Nanobody changes at the surface of EGL-8

The target was EGL-8, a nematode phospholipase C beta, and the sequence used may represent a single domain. The binder was a nanobody, and both chains are numbered sequentially, without antibody numbering.

Target: MAKEFQFNWRPNVPTLLQHGSIFDRYDDESTSLEVNALVKIDEYGFFLYWLVESRDAVVLDMGQIWEARPSGLPKDGRILFELEQKGPRETLEERTIWITHGQDLVNVQSFYLVAESVEVAKAWRIGINEIFATFEDSSRLPDDKSP

Starting nanobody: DVQLVESGGGLVQAGGSLRVSCAASGRTSSINTMGWFRQAPGKEREFVAAIGWSRGSTYYADSVKGRFTISRDSAKNTVYLQMNSLKPEDTAVYYCAAKGKGSLFLFTDEEAYIYWGQGTQVTVSS

In silico complex, binder last:
Amino acid sequence: MAKEFQFNWRPNVPTLLQHGSIFDRYDDESTSLEVNALVKIDEYGFFLYWLVESRDAVVLDMGQIWEARPSGLPKDGRILFELEQKGPRETLEERTIWITHGQDLVNVQSFYLVAESVEVAKAWRIGINEIFATFEDSSRLPDDKSP
Amino acid sequence: DVQLVESGGGLVQAGGSLRVSCAASGRTSSINTMGWFRQAPGKEREFVAAIGWSRGSTYYADSVKGRFTISRDSAKNTVYLQMNSLKPEDTAVYYCAAKGKGSLFLFTDEEAYIYWGQGTQVTVSS
């Protein structure tokens, strides 16, 4: 018991993700863009949530997120126009995180988070994928590391 | 804060062309997007075209796509709407409008726009 408490399998959630970052959020189903959403992950890596001014927080179970990766340009020309006002098109793909989620692989939904900078988007993708790796490794002991 | 003045309206025959202008003055650094709207008699005001203030990207309503071109002269803080192949249905008062940063409405919604010009009449005769 005491030794196994020192080998906690919970993810190490980076401080940036816990403190949160500002994103613009859209999906493929609506014609709206949620601007200046504050997106955070809790210190244990269980929930991704966001706050839009004057609205209740929206919470997504991290265990229901399937992918978080770079995305192409928006399909809706109105969303593309709005995003181009905040930053150059040349960096838009690198600033975008495509998140797919759902309770199962049949009912998958997606949305997009557009960061203020490429650096923020990269840090979030890396941090989210590290959380995924920790959850996948929780059923396996770390015994593959040789010397 | 921002003053918008339209000019260039008038009477033109169907199939003809006309260019309207919108000169912006005042605190123009607060502008994010410039838009053109129009209102025909007895109808609601509708979106026509928009241009990004700093980067010059453009967007058009379906009804004018391919016939109208929005452009900007950044040195003069002026936006132009070149209207070609005009139809009688294009008859309306054309309004220039400016949108700031951080609006909760999309640029195609008139609610997104804080500053409005007085409008310029465009009449297309058959």

The site centred on a helical stretch of the target from G77 to K86, with loops around S32, V35 and E53 nearby. It offered an aromatic ring at F81, opposite charges at R78 and E82, and an amide at Q85. Every structure and outcome here came from a structure prediction model, and real binding may differ.

Each round altered the current lead, initially the starting nanobody. Changed positions always belong to the binder, and the residues they contact to the target.

Round 1. Given T to F at position 33 and L to Y at position 106, the binder was predicted to bind far worse. T33 had rested against F81, and L106 against E82. The variant could not be placed reliably, perhaps because aromatic rings crowded those spaces.

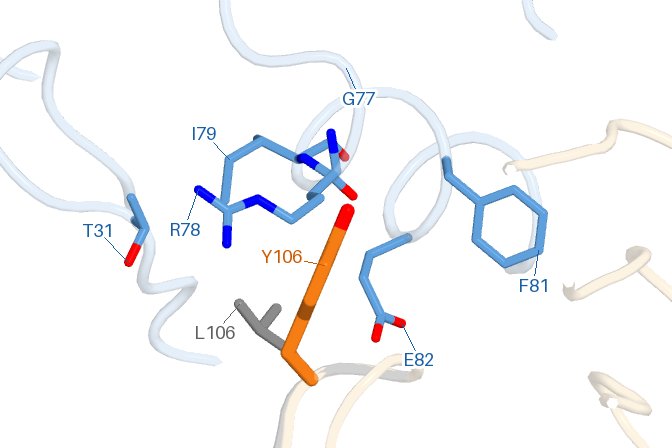
L to Y at position 106, overlaid on the earlier pose near target R78 and E82, with the old side chain gray, the new one orange and target residues blue. Throughout, dashed lines are the polar contacts of just the one model drawn; some don't hold up in repeat predictions, and the text doesn't count them.

Round 2. The model put R to K at position 55 with K to Y at position 99 far below the current lead. R55 in CDR2 had lain against G87 and P88, while K99 in CDR3 had formed a salt bridge with E82. No dependable pose emerged. Tyrosine lacks the charge for that bridge, making it the likelier cause.

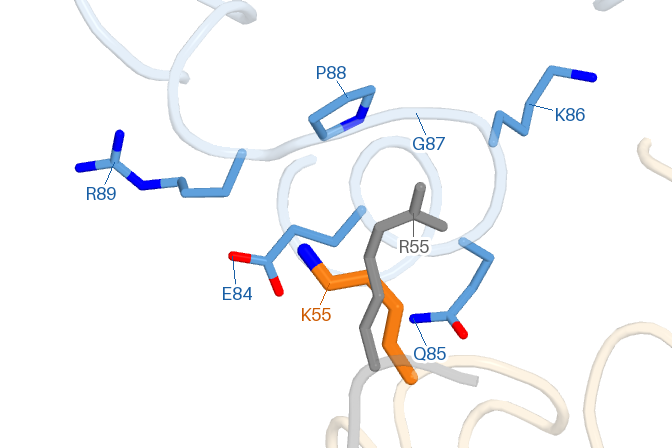
R to K at position 55, near target G87 and P88.

Round 3. With T to S at position 33 and T to E at position 108, the binder was expected to hold the target about as firmly. Serine kept the contact with F81, and glutamate added a salt bridge to the existing contact with R78. That extra bridge brought no net gain, and the lead stayed.

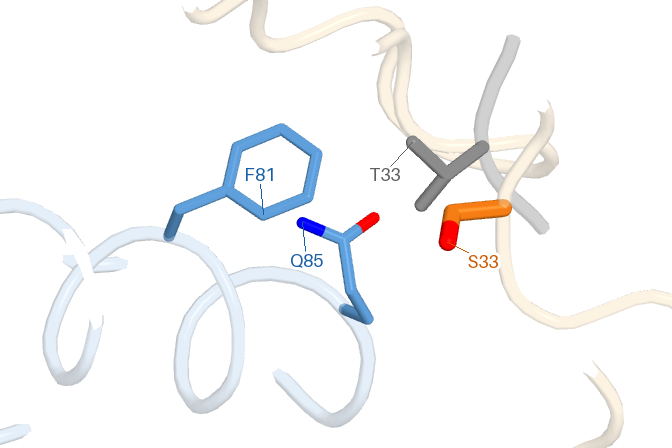
T to S at position 33, near target F81 and Q85.

Round 4. With S to D at position 57 and Y to R at position 59, modelled engagement was far worse. S57 had touched F81 and hydrogen-bonded to Q85, while Y59 had covered G77, R78 and F81. The binder's placement became uncertain. Aspartate near the target's E84 and arginine near its R78 could each have met repulsion.

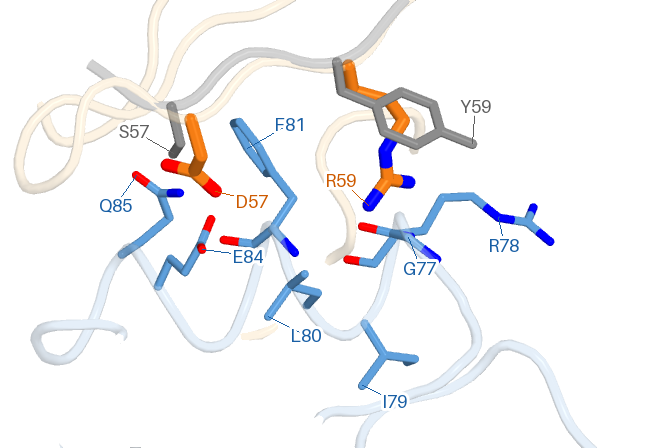
S to D at position 57 and Y to R at position 59, overlaid on the earlier pose near target R78, F81 and E84.

Round 5. Introducing T to V at position 58 and T to D at position 108 raised predicted affinity, and both were carried forward. Position 58 only grazed F81 before and after. Aspartate replaced simple contact with R78 by a salt bridge, and the binder's L106 now reached R78 too. Charge pairing was a plausible contributor, although glutamate's bridge in round 3 had come without a gain.

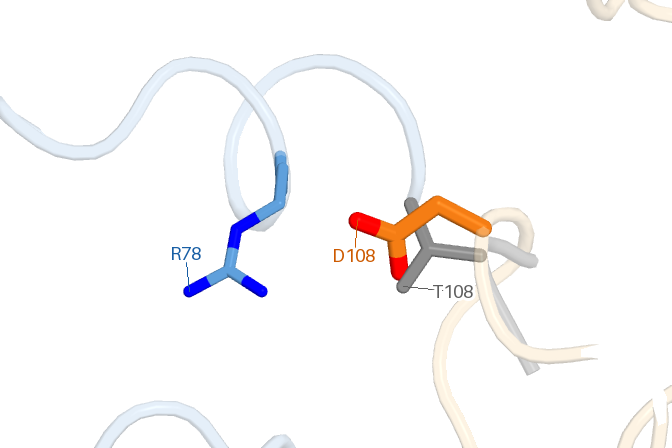
T to D at position 108, near target R78.

Round 6. Given G to I at position 52 and L to V at position 106, the binder was expected to bind far worse, and it found no settled position. G52 had just brushed F81 and Q85, so isoleucine may have lacked room. Valine may also have been too short for the space L106 filled among T31, R78, I79 and E82.

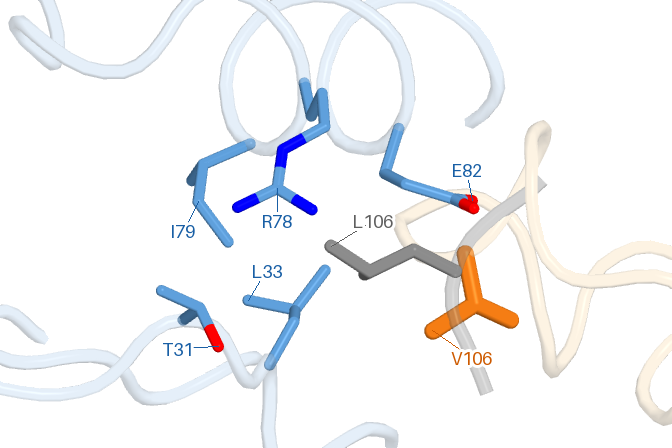
L to V at position 106, overlaid on the earlier pose near target T31, R78, I79 and E82.

Round 7. The prediction for K to H at position 99 with G to M at position 102 fell far below the current lead, with no trustworthy pose. Histidine, shorter and mostly uncharged, seemed a poor substitute in the bridge to E82. G102 had scarcely met V35, but replacing a glycine could also have strained CDR3.

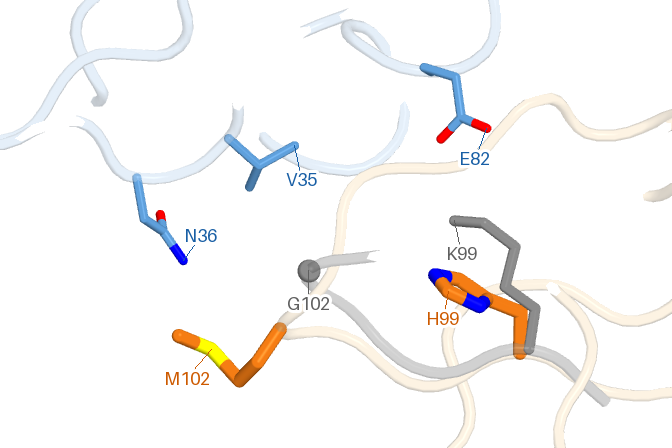
K to H at position 99 and G to M at position 102, overlaid on the earlier pose near target V35 and E82.

Round 8. With L to K at position 106 and F to Y at position 107, the modelled hold was far weaker. L106 had nestled against R78 and I79. F107 had lain against R78, F81 and E82, with a backbone hydrogen bond to E82. The variant could not be positioned reliably, possibly because a charge and a hydroxyl were costly to bury there.

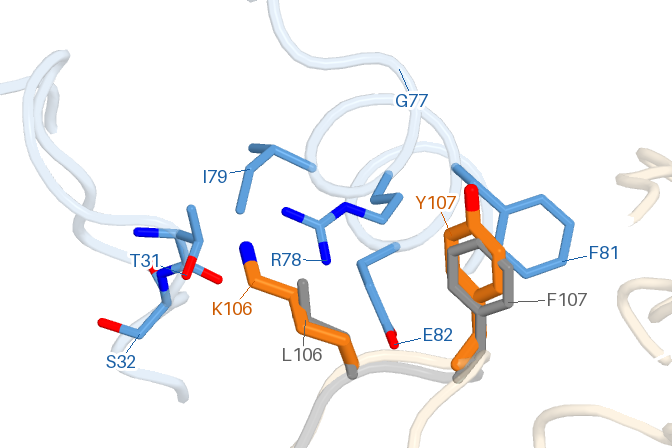
L to K at position 106 and F to Y at position 107, overlaid on the earlier pose near target R78, F81 and E82.

Round 9. With S to T at position 57 and F to E at position 107, predicted engagement was far worse, and the pose was unresolved. Threonine kept a hydroxyl for Q85 but added bulk beside F81. Glutamate replaced a nonpolar ring beside the acidic E82, which might have repelled it.

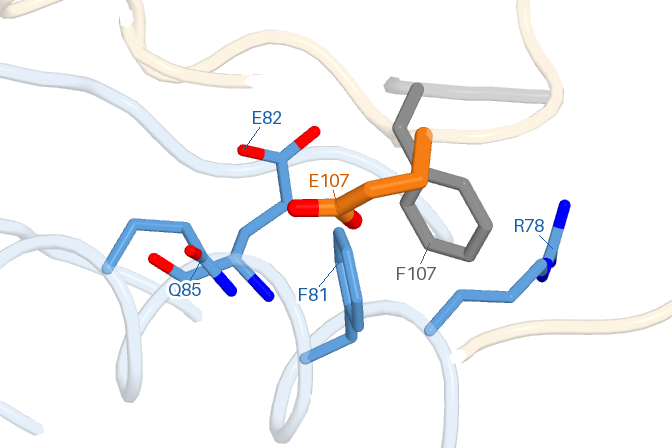
F to E at position 107, overlaid on the earlier pose near target F81 and E82.

Round 10. Introducing S to E at position 57 and S to A at position 103 sharply lowered predicted affinity, leaving no convincing arrangement. S103 had hardly touched V35, so suspicion fell on position 57, where a long acid replaced Q85's small partner close to E84.

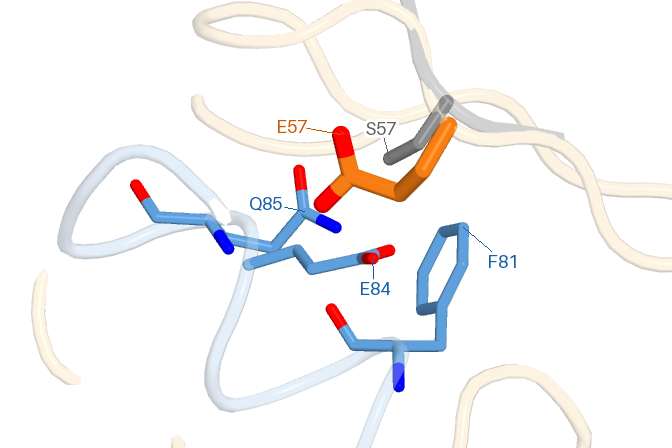
S to E at position 57, overlaid on the earlier pose near target F81, E84 and Q85.

Round 11. Given R to N at position 55, S to A at position 57 and F to E at position 107, the binder was predicted to bind far worse. R55 had touched G87, alanine removed the hydroxyl that bonded to Q85, and glutamate again faced E82. Without a reliable pose, the three effects could not be separated.

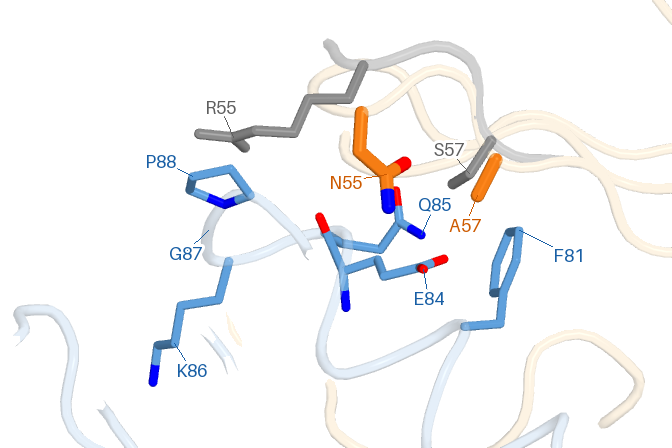
R to N at position 55 and S to A at position 57, overlaid on the earlier pose near target F81, Q85 and G87.

Round 12. The model placed F to A at position 107 with D to T at position 108 about level with the current lead, which stayed. Alanine gave up packing against R78 and E82 but kept F81 and the backbone bond to E82. Threonine touched R78 without a salt bridge. Apparently neither the ring nor that bridge was essential.

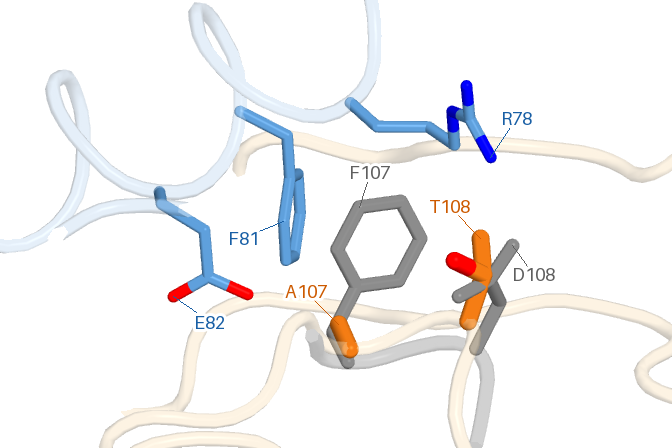
F to A at position 107 and D to T at position 108, near target R78, F81 and E82.

Round 13. With K to R at position 99 and L to M at position 106, the binder was predicted to hold the target more firmly, and both were carried forward. Arginine preserved the bridge to E82. Methionine kept R78 and E82 while trading T31 and I79 for S32. The binder's N32 switched from packing on Q85 to bonding with its backbone, and its L104 met V35. Retaining charge at 99 and flexible, nonpolar bulk at 106 may have allowed a closer fit.

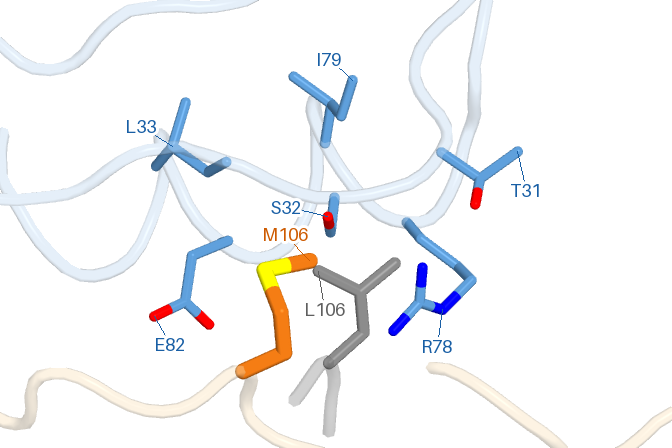
L to M at position 106, near target S32, R78 and E82.

Round 14. With R to T at position 55 and F to L at position 107, modelled engagement was about as good, and the lead stayed. Position 55 exchanged contact with P88 and a salt bridge to E90 for packing and a hydrogen bond with Q85. Leucine still covered R78 and F81, and its backbone bonded to E82. Elsewhere in the binder, S57 switched its bond from Q85 to E84, N32 lost its bond, and A50 left F81. Gains and losses seemed to cancel.

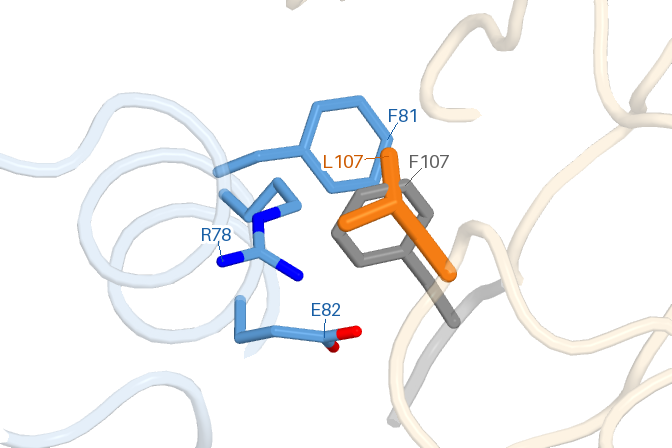
F to L at position 107, near target R78, F81 and E82.

Round 15. Introducing A to K at position 50, I to V at position 51 and L to F at position 104 greatly lowered predicted affinity. Lysine kept F81 and gained a salt bridge to E82, while position 51 remained marginal. Phenylalanine met S32 and E34 where leucine had met V35 and E53. The binder shifted, losing the bonds from its N32 and S57 to Q85 and its M106 contact with the target's S32. The larger side chains may have displaced it.

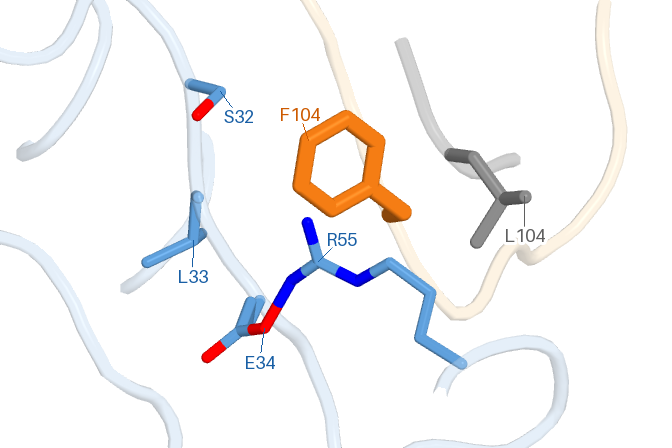
L to F at position 104, with the old binder overlaid on the new pose near target S32, L33 and E34.

Round 16. Given Y to H at position 59 and F to L at position 107, the binder was expected to bind far worse. Histidine kept G77 and R78 but lost F81, and leucine lost its packing on E82. The binder's S57 gained a bond to E84, while N32 lost Q85 and L104 lost V35. Since leucine had been tolerated in round 14, losing tyrosine's reach to F81 was the likelier cause.

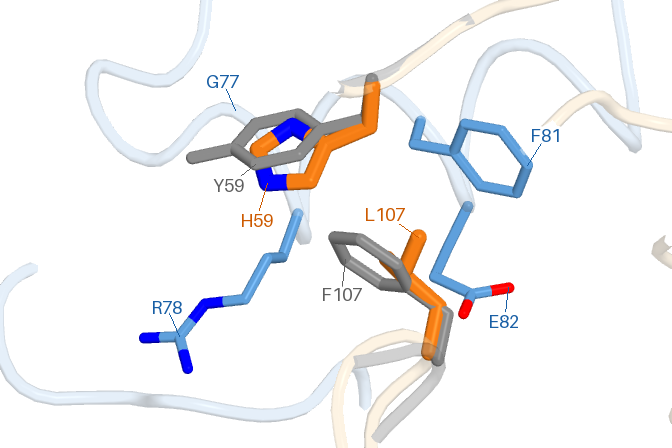
Y to H at position 59 and F to L at position 107, with the old binder overlaid on the new pose near target R78 and F81.

Round 17. The prediction for V to I at position 58 with S to D at position 103 was about level with the current lead, which stayed. These positions still only skimmed F81 and V35 respectively, which probably explained their tolerance. The binder's S57 gained contact with E84, while N32 lost its bond and L104 left V35.

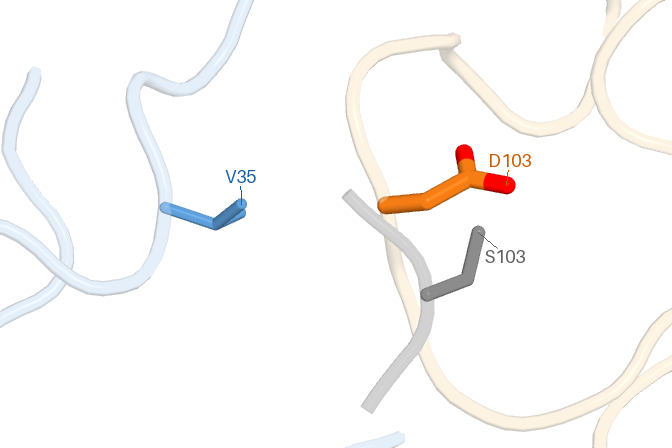
S to D at position 103, near target V35.

Round 18. With T to V at position 33, R to T at position 55 and E to K at position 111, the modelled hold was firmer, and all three were kept. Valine extended packing from F81 to Q85, plausibly offering a better nonpolar surface at similar size. T55 again traded P88 and E90 for a hydrogen bond to Q85. Position 111 had no lasting contact either way, so contacts could not explain any part it played.

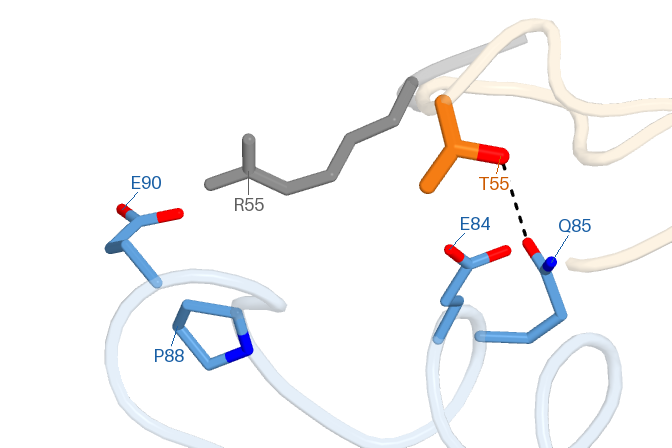
R to T at position 55, near target Q85, P88 and E90.

That design was the best overall, combining the changes from rounds 5, 13 and 18. It was predicted to bind far better than the start, with moderate confidence in its interface.

Final nanobody: DVQLVESGGGLVQAGGSLRVSCAASGRTSSINVMGWFRQAPGKEREFVAAIGWSTGSVYYADSVKGRFTISRDSAKNTVYLQMNSLKPEDTAVYYCAARGKGSLFMFDDEKAYIYWGQGTQVTVSS

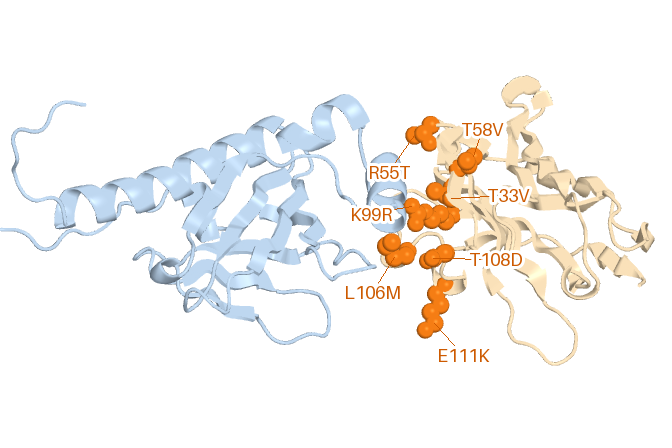
The final complex, with the target pale blue, the binder pale orange and side chains differing from the start as orange spheres.

Because changes always came in groups, preferences at single positions remain inferences. The predictions favored surrounding the target's F81 with the binder's V33, A50, S57, Y59 and a nonpolar residue at 107, where phenylalanine was kept but alanine and leucine could serve. For the target's Q85 they favored small polar partners: N32, T55 and S57. They favored a long positive side chain at 99 for E82, aspartate at 108 as an optional partner for R78, methionine at 106 between the helix and the S32 loop, and leucine at 104 against V35.

They argued against replacing S57 or Y59, removing the charge at 99, placing an acid or tyrosine at 107, and putting tyrosine, valine or lysine at 106. Added bulk at 50, 52, 102 or 104, or a ring at 33, also appeared only in designs predicted to bind far worse.